# Design review: a nanobody against an ABM domain-containing protein

The target was an ABM domain-containing protein from Roseobacteraceae, and the sequence used may cover just one domain of it. The site was largely helical, mixing hydrophobic side chains with polar and charged ones.

Target sequence: MAHSFISSISLATALTLGPFQIATAQEAIMIVQHQVADYEEWKSVFDDALATRQSVGETAYRVLVDPADSNSVTVIFQWDTVERAQIFAADPILENGMQGAGVTSKPQFNFFKISDG

Starting nanobody (VHH): EVQLLESGGGLVQPGGSLRLSCAASGRSLSDALLAWFRQAPGKERELVSEINSSGETYYADSVKGRFTISRDNSKNTLYLQMNSLKPEDTAVYYCNALIFRPGSADQYWGQGTLVTVSS

The two are predicted to dock like this:
Amino acid sequence: MAHSFISSISLATALTLGPFQIATAQEAIMIVQHQVADYEEWKSVFDDALATRQSVGETAYRVLVDPADSNSVTVIFQWDTVERAQIFAADPILENGMQGAGVTSKPQFNFFKISDG
Amino acid sequence: EVQLLESGGGLVQPGGSLRLSCAASGRSLSDALLAWFRQAPGKERELVSEINSSGETYYADSVKGRFTISRDNSKNTLYLQMNSLKPEDTAVYYCNALIFRPGSADQYWGQGTLVTVSS
């Protein structure tokens, strides 16, 4: 006889279930500007952190670099709410994590609601 | 190894109160983003509230004004004070900790504690 056990308590499953993730409207933009010591090293750490950022509210991102200085990085994030983005950005632990990824300046954060149209 | 253990769940009448606790062992939570999630029968797990390492808080609209999240880093414990409870608050409540390290963040879940709000 077939037997099945449930009890899969996967956080990744909680983040990927439901059609609402596909239809989620963009609610907030967070723009982060900082210097890094080595772009490729920073980018590797940034890429590895995707699942973590998604769990705390990120829904999309785009990385930009200054054409005259590839270590001057700007990231444009979409976030599920402005409030959650602000709470994430204000946590002092985030600054320590960013320094560990090679961020060498104090990050500058700006927050926006997306205007319809 | 981080382990999270919830307690304080139980049966309560509508309008009542409960206080949930989540005790951590294996690592200090002082540098963690902490949260409470809940899962009602037949529904997906949802964020209830979160608190960052500096004490700033977020509440889902369904609990705002009734629930209060707090942390006591000296006791390595996260709390959720739940007031004015409604039948819709019936769920298994889970403690969650997100701990940053270079190149990633580790996420930990407790086993859950059941809260039942009914006459």
């Amino acid at each position: 006889m077939a037997h099945s056990f449930i009890s899969s308590i996967s956080l990744a499953t909680a983040l990927t279930l439901g059609p609402f993730q596909i239809a989620t409207a963009q609610e907030a933009i967070m723009i982060v500007q900082h210097q890094v010591a080595d772009y490729e090293e920073w980018k590797s750490v940034f890429d590895d952190a995707l699942a973590t950022r998604q769990s705390v509210g990120e829904t999309a991102y785009r990385v930009l670099v200054d054409p005259a200085d590839s270590n001057s990085v700007t990231v444009i994030f979409q976030w599920d709410t402005v409030e959650r983005a602000q709470i994430f950005a204000a946590d002092p632990i985030l600054e320590n994590g960013m320094q560990g990824a090679g961020v060498t300046s104090k990050p500058q954060f700006n927050f926006f609601k997306i205007s319809d149209g | 190894e981080v382990q999270l253990l919830e307690s304080g769940g139980g049966l309560v009448q509508p309008g009542g109160s409960l206080r949930l606790s989540c005790a951590a062992s294996g690592r200090s939570l002082s540098d963690a983003l902490l949260a409470w999630f809940r899962q009602a029968p037949g529904k997906e797990r949802e964020l209830v509230s979160e608190i960052n390492s500096s004490g700033e808080t977020y509440y889902a609209d369904s609990v705002k004004g009734r629930f209060t999240i707090s942390r006591d880093n000296s006791k390595n414990t996260l709390y959720l004070q739940m007031n004015s409870l409604k039948p819709e608050d019936t769920a298994v409540y889970y403690c969650n900790a997100l701990i940053f390290r270079p190149g990633s963040a580790d996420q930990y879940w407790g086993q859950g504690t059941l809260v039942t709000v009914s006459s």

Residues are numbered sequentially along each chain, without an antibody scheme. All structures and binding effects here are computed estimates that experiments would have to confirm.

The site spanned target residues Val45 to Val56 and Thr81 to Gly100. In the starting model, the binder's CDR2 lay along target Glu83, Arg84, Ile87, Asp91 and Pro92, while CDR3 reached Thr52, Phe88 and Ile93. Each design was compared with the baseline, meaning the best design up to that point.

## S53F + Q107V

Computed binding went down with S53F + Q107V, and the starting design remained the baseline. Binder Ser53 in CDR2 had hydrogen-bonded to target Asp91, while Gln107 in CDR3 had only grazed target Ser55. The variant could not be placed reliably. Losing the serine hydroxyl was a plausible cause, though the two changes were not separated.

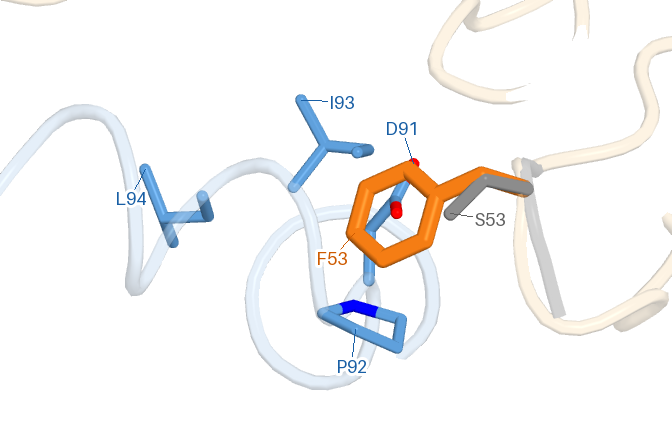
S53F laid onto the earlier pose near target Asp91, Pro92 and Ile93, with the old side chain gray, the new one orange and target residues blue. Only one of the repeated predictions is pictured each time, with dashes for its possible hydrogen bonds; some don't hold up in repeat predictions, and the text doesn't count them.

## E56I + G103I

The E56I + G103I design was expected to be a weaker binder and was dropped. Binder Glu56 in CDR2 had brushed target Ile87 and Ala90, and Gly103 in CDR3 had skimmed target Val45, Asp48 and Ala49. No dependable pose emerged, and such faint contacts did not explain the loss. A branched isoleucine may have restricted a loop that needed glycine's flexibility.

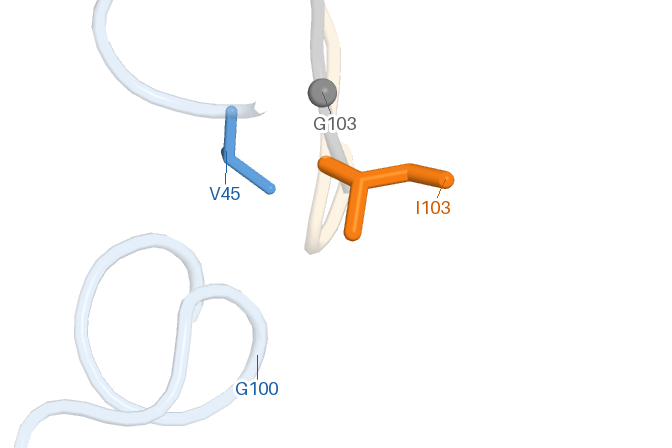
G103I with target Val45 and Gly100.

## S53Y

S53Y lowered computed binding and was not kept. The binder's serine had engaged target Asp91 through both backbone and side chain, whereas the tyrosine variant had no trustworthy placement. Tyrosine also carries a hydroxyl, but at the end of a large ring, probably too far out to serve the same purpose.

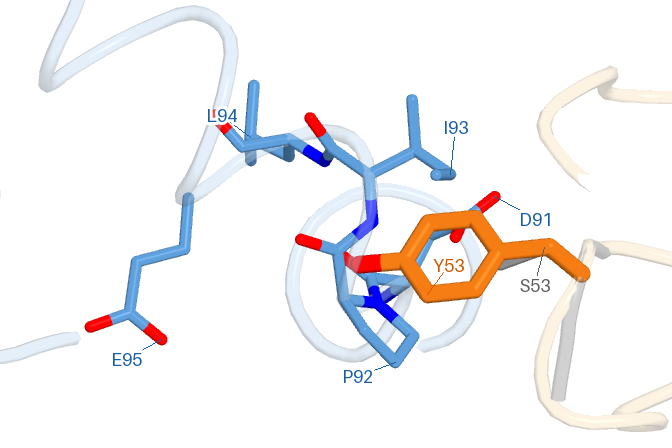
S53Y laid onto the earlier pose beside target Asp91 through Glu95.

## D31N + P102R

With D31N + P102R, computed binding was about the same, so the baseline stood. In CDR1, Asn31 rested against target Ile93 as the aspartate had. In CDR3, Pro102 had grazed target Gly100, and arginine added only glancing contact with Asn96 and Gln99. Elsewhere, binder Tyr58 lost its packing against target Ile87.

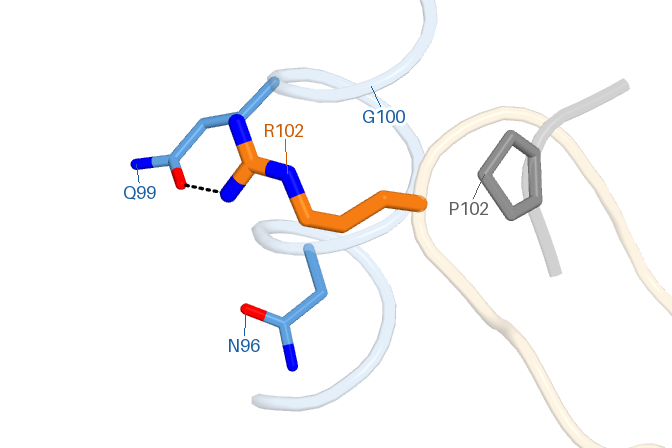
P102R with target Asn96, Gln99 and Gly100.

## L98A + A105G

Computed binding went up sharply with L98A + A105G, which became the baseline. Both of these CDR3 residues had leaned on target Thr52. Afterwards, binder Ala98 only brushed target Thr52, Ser55, Val56 and Ile93, and Gly105 made no steady contact.

The gains appeared elsewhere in the binder: the Asp106 backbone hydrogen-bonded to target Thr52, Phe100 met target Arg53, and Glu50 packed against target Arg84, although Tyr58 let go of target Ile87. Smaller side chains may have allowed the loop to settle against the helix. Neither change could be credited alone.

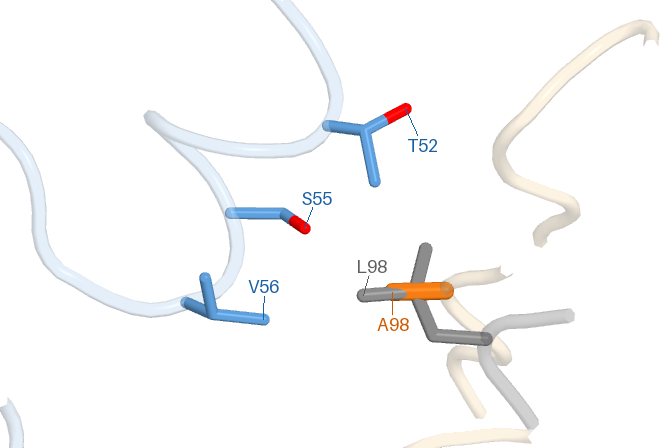
L98A with target Thr52, Ser55 and Val56.

## S104R

S104R left computed binding essentially level and was not adopted. Serine at this CDR3 position had no lasting target contact, and arginine just reached target Val45. A valine side chain offers nothing for a positive charge to pair with, which may explain the indifference.

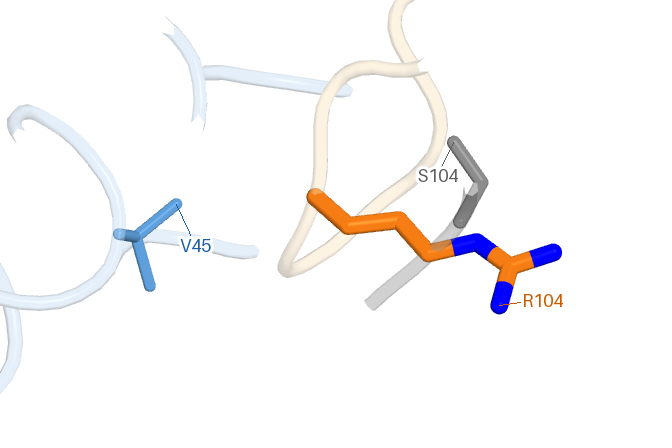
S104R near target Val45, with the old binder laid onto the new pose.

## N52Y

N52Y was expected to make a weaker binder, so the asparagine stayed. In CDR2, Asn52 had hydrogen-bonded to the backbone of target Ile87 while lying against Ile87 and Asp91. Tyrosine kept that packing and added target Phe88, but lost the hydrogen bond. The extra surface apparently could not replace a well-placed polar contact.

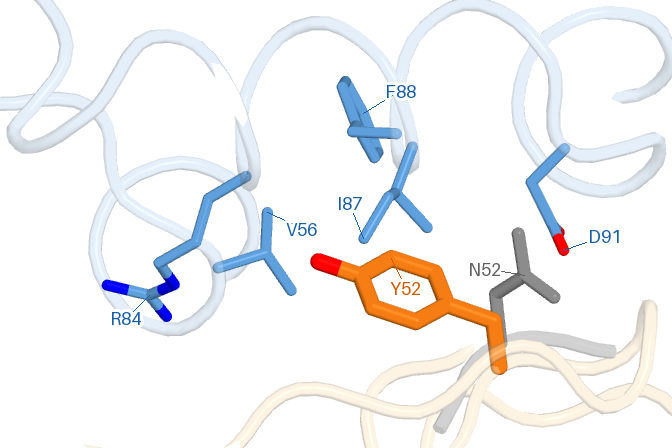
N52Y among target Val56, Arg84, Ile87, Phe88 and Asp91.

## T57I

Computed binding hardly moved with T57I, and the baseline was retained. Thr57 in CDR2 had lightly touched target Glu83 and Ile87, and isoleucine grazed only Ile87. The position seemed too peripheral for a more hydrophobic side chain to bury useful surface.

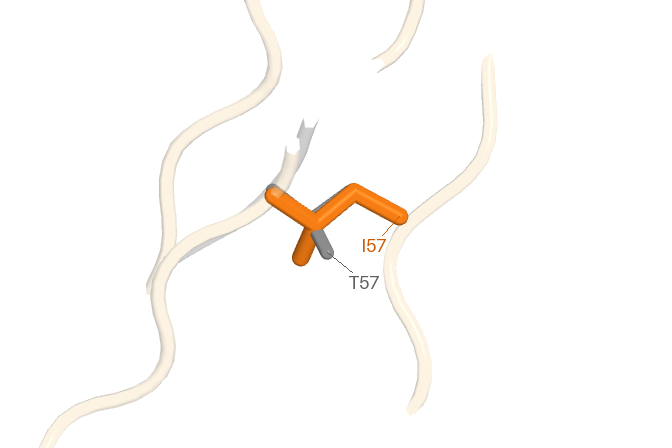
T57I, with no target residue close enough to be drawn.

## S53N

The S53N design was expected to be a much weaker binder and was discarded. The model no longer settled on a reliable complex, where binder Ser53 had been hydrogen-bonded to target Asp91. Asparagine is polar and only modestly larger, so, together with the tyrosine result, this suggested that serine's size and geometry mattered.

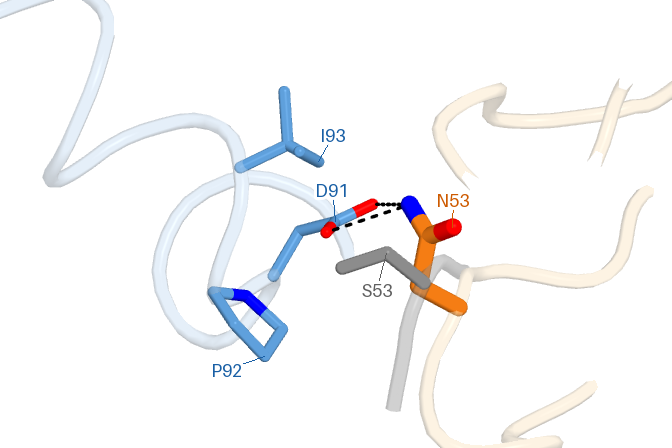
S53N with target Asp91, Pro92 and Ile93.

## S53K

S53K sent computed binding far down, leaving the baseline in place. Lysine could in principle form a salt bridge with target Asp91, but no credible pose supported one. Its long chain probably could not reproduce the close hydrogen bonding of the binder's serine, despite the complementary charge.

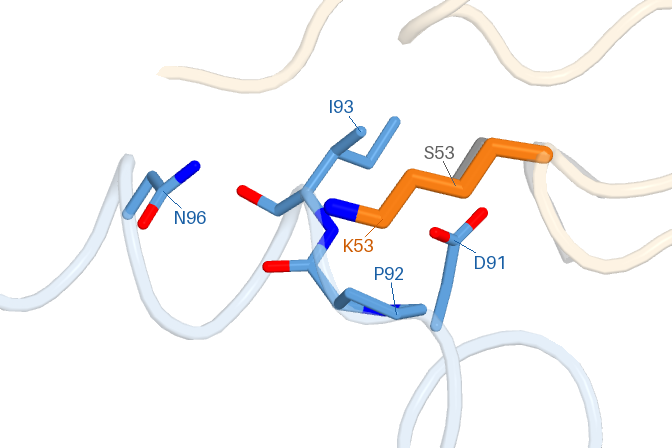
S53K laid onto the earlier pose near target Asp91, Pro92, Ile93 and Asn96.

## E50D + Y58L

Computed binding fell steeply with E50D + Y58L, and neither change was kept. In CDR2, Glu50 had formed a salt bridge with target Arg84, and Tyr58 had lain against target Glu83 and Arg84. The variant's placement was uncertain. Aspartate keeps the charge with less reach, and leucine lacks the flat ring, so either could have loosened this patch.

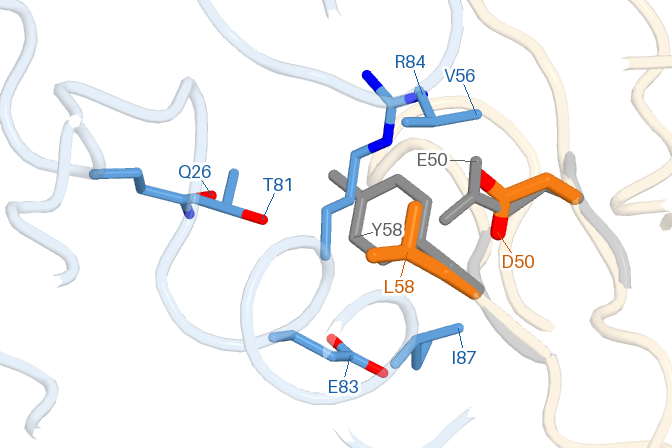
E50D + Y58L laid onto the earlier pose around target Glu83, Arg84 and Ile87.

## S53N + T57P

A far weaker binder was expected from S53N + T57P, which was set aside. It replaced the serine bonded to target Asp91 and put proline at a CDR2 position that had merely skirted target Glu83 and Ile87. No reliable pose resulted. S53N had already caused a large predicted loss alone, so proline's contribution remained unknown.

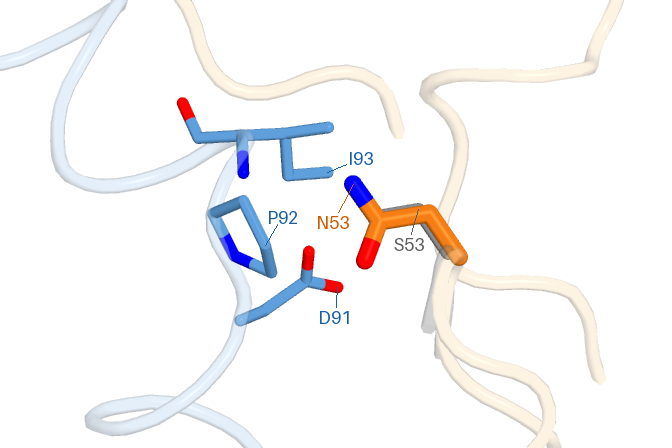
S53N laid onto the earlier pose beside target Asp91, Pro92 and Ile93.

## Q107N

Q107N raised computed binding and was carried forward alongside L98A + A105G. In the preceding baseline, Gln107 in CDR3 had hydrogen-bonded to target Ser55 and the backbone of Ala51. Asparagine kept the Ser55 bond, gave up the Ala51 bond and nestled against target Thr52. The shorter amide may have fitted the helix more snugly, outweighing the lost bond.

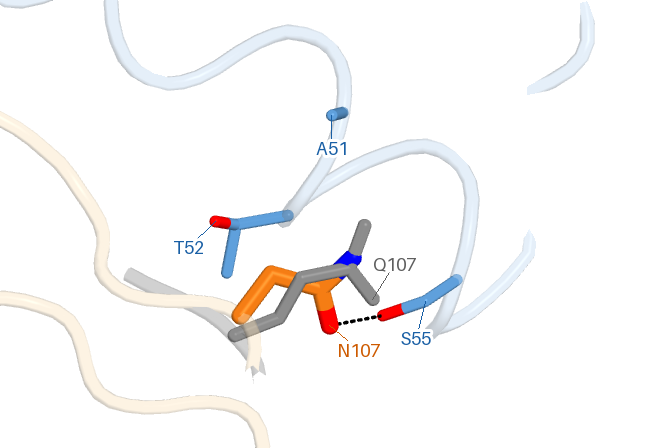
Q107N with target Ala51, Thr52 and Ser55.

## N107H

With N107H, computed binding went down, so binder Asn107 remained. Histidine sat against target Ala51 and Thr52 but made no hydrogen bond to Ser55. Both amides had made that bond, and its absence was the likeliest reason for the decline.

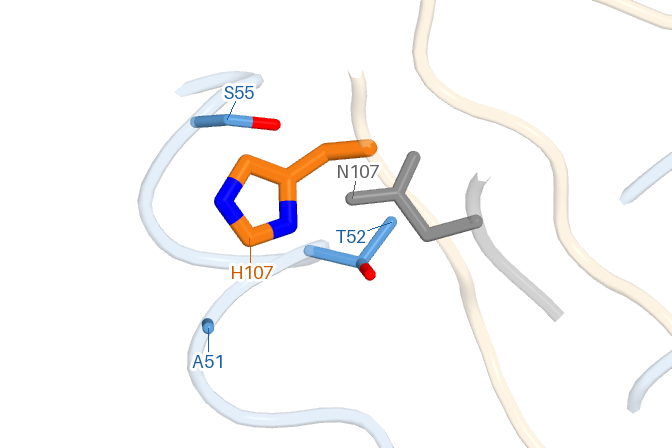
N107H with target Ala51, Thr52 and Ser55.

## E50W + N107L

The E50W + N107L design was expected to bind far more weakly, and the baseline held. Tryptophan removed the binder's charge opposite target Arg84 and added bulk, while leucine removed the amide bonded to target Ser55. The complex could not be modelled with confidence. Either lost polar contact, or both, could have been responsible.

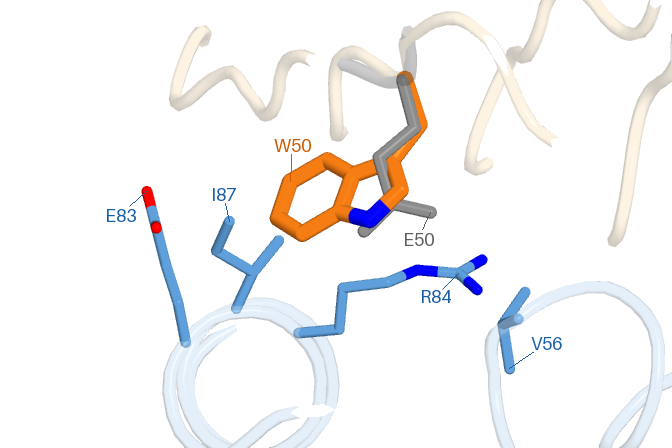
E50W laid onto the earlier pose near target Val56, Glu83, Arg84 and Ile87.

## P102G

P102G made no appreciable difference to computed binding and was not retained. Glycine, like proline, only brushed target Gly100. Further along CDR3, the Gly105 backbone gained a hydrogen bond to target Thr52. Any benefit may have been offset by the cost of ordering a more flexible loop.

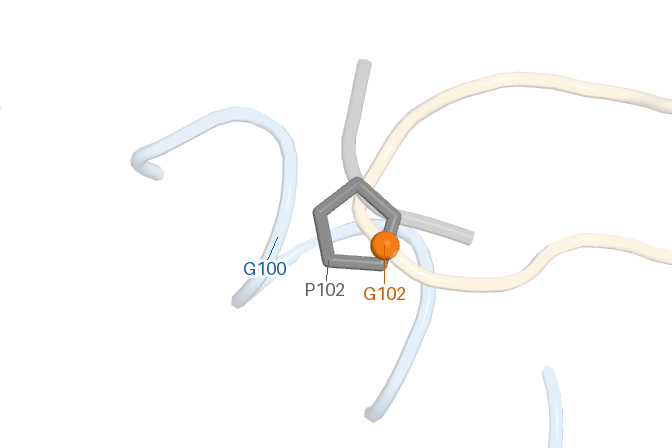
P102G with target Gly100.

## L33R

L33R was expected to give a stronger binder and joined the baseline. Leu33 in CDR1 had rested against target Val56. Arginine preserved that contact and hydrogen-bonded to the backbone and side chain of target Ser55. Its aliphatic stem probably stood in for leucine while its tip reached polar partners.

Elsewhere, binder Ser54 gained packing with target Pro92, and Phe100 with target Val56. Binder Asp31 lost its packing with target Ile93, as did Glu50 with target Arg84, though the salt bridge survived.

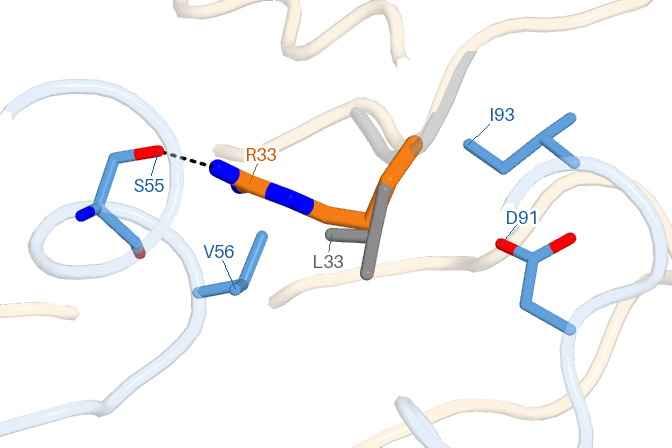
L33R with target Ser55, Val56, Asp91 and Ile93.

## A32S + S104R

Computed binding stayed about level with A32S + S104R, so the baseline was unchanged. Position 32 in CDR1 grazed target Ile93 as either alanine or serine, and position 104 in CDR3 remained in faint contact with target Val45. Neither new polar group found a bonding partner on the target.

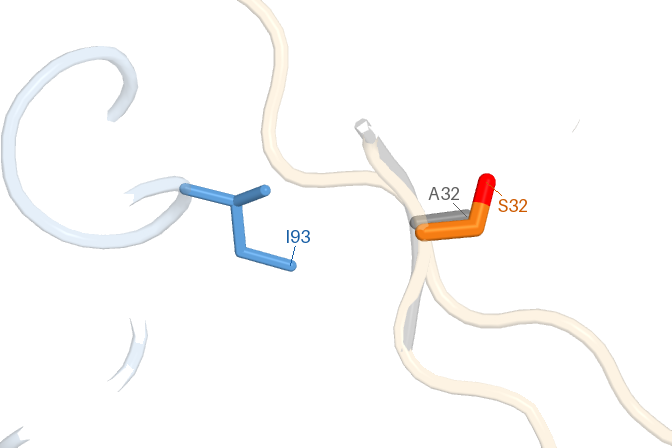
A32S with target Ile93.

## The resulting design

The best design carried L33R + L98A + A105G + Q107N. It was expected to be a much stronger binder than the starting nanobody, and its interface was predicted with confidence.

Final sequence: EVQLLESGGGLVQPGGSLRLSCAASGRSLSDARLAWFRQAPGKERELVSEINSSGETYYADSVKGRFTISRDNSKNTLYLQMNSLKPEDTAVYYCNAAIFRPGSGDNYWGQGTLVTVSS

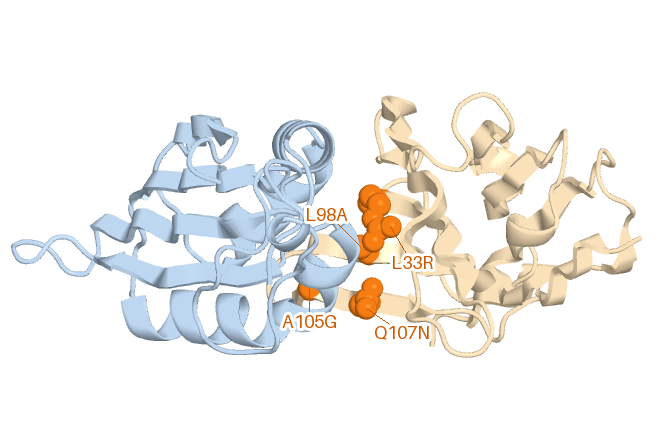
The whole final complex, with the target pale blue, the binder pale orange and side chains that differ from the start as orange spheres.

## What this target wants from a binder

The predictions favored keeping the polar core of CDR2: a small serine at 53 for target Asp91, and asparagine at 52 for the backbone of target Ile87. Binder Glu50 and Tyr58 supplied a negative charge and an aromatic face at target Arg84, although they were only altered in paired changes.

Along target Thr52, Ser55 and Val56, the models preferred a long hydrogen-bond donor at binder position 33, a short amide at 107, and small residues at 98 and 105 taken together. Binder Phe100 bridged the site's two stretches, contacting target Thr52, Val56, Phe88 and Ile93, but was never varied.

The predictions argued against enlarging binder Ser53, trading the hydrogen-bonding amides at 52 or 107 for rings, or introducing isoleucines at 56 and 103 together. The changes tried at binder positions 31, 32, 57, 102 and 104 brought no clear gain in computed binding.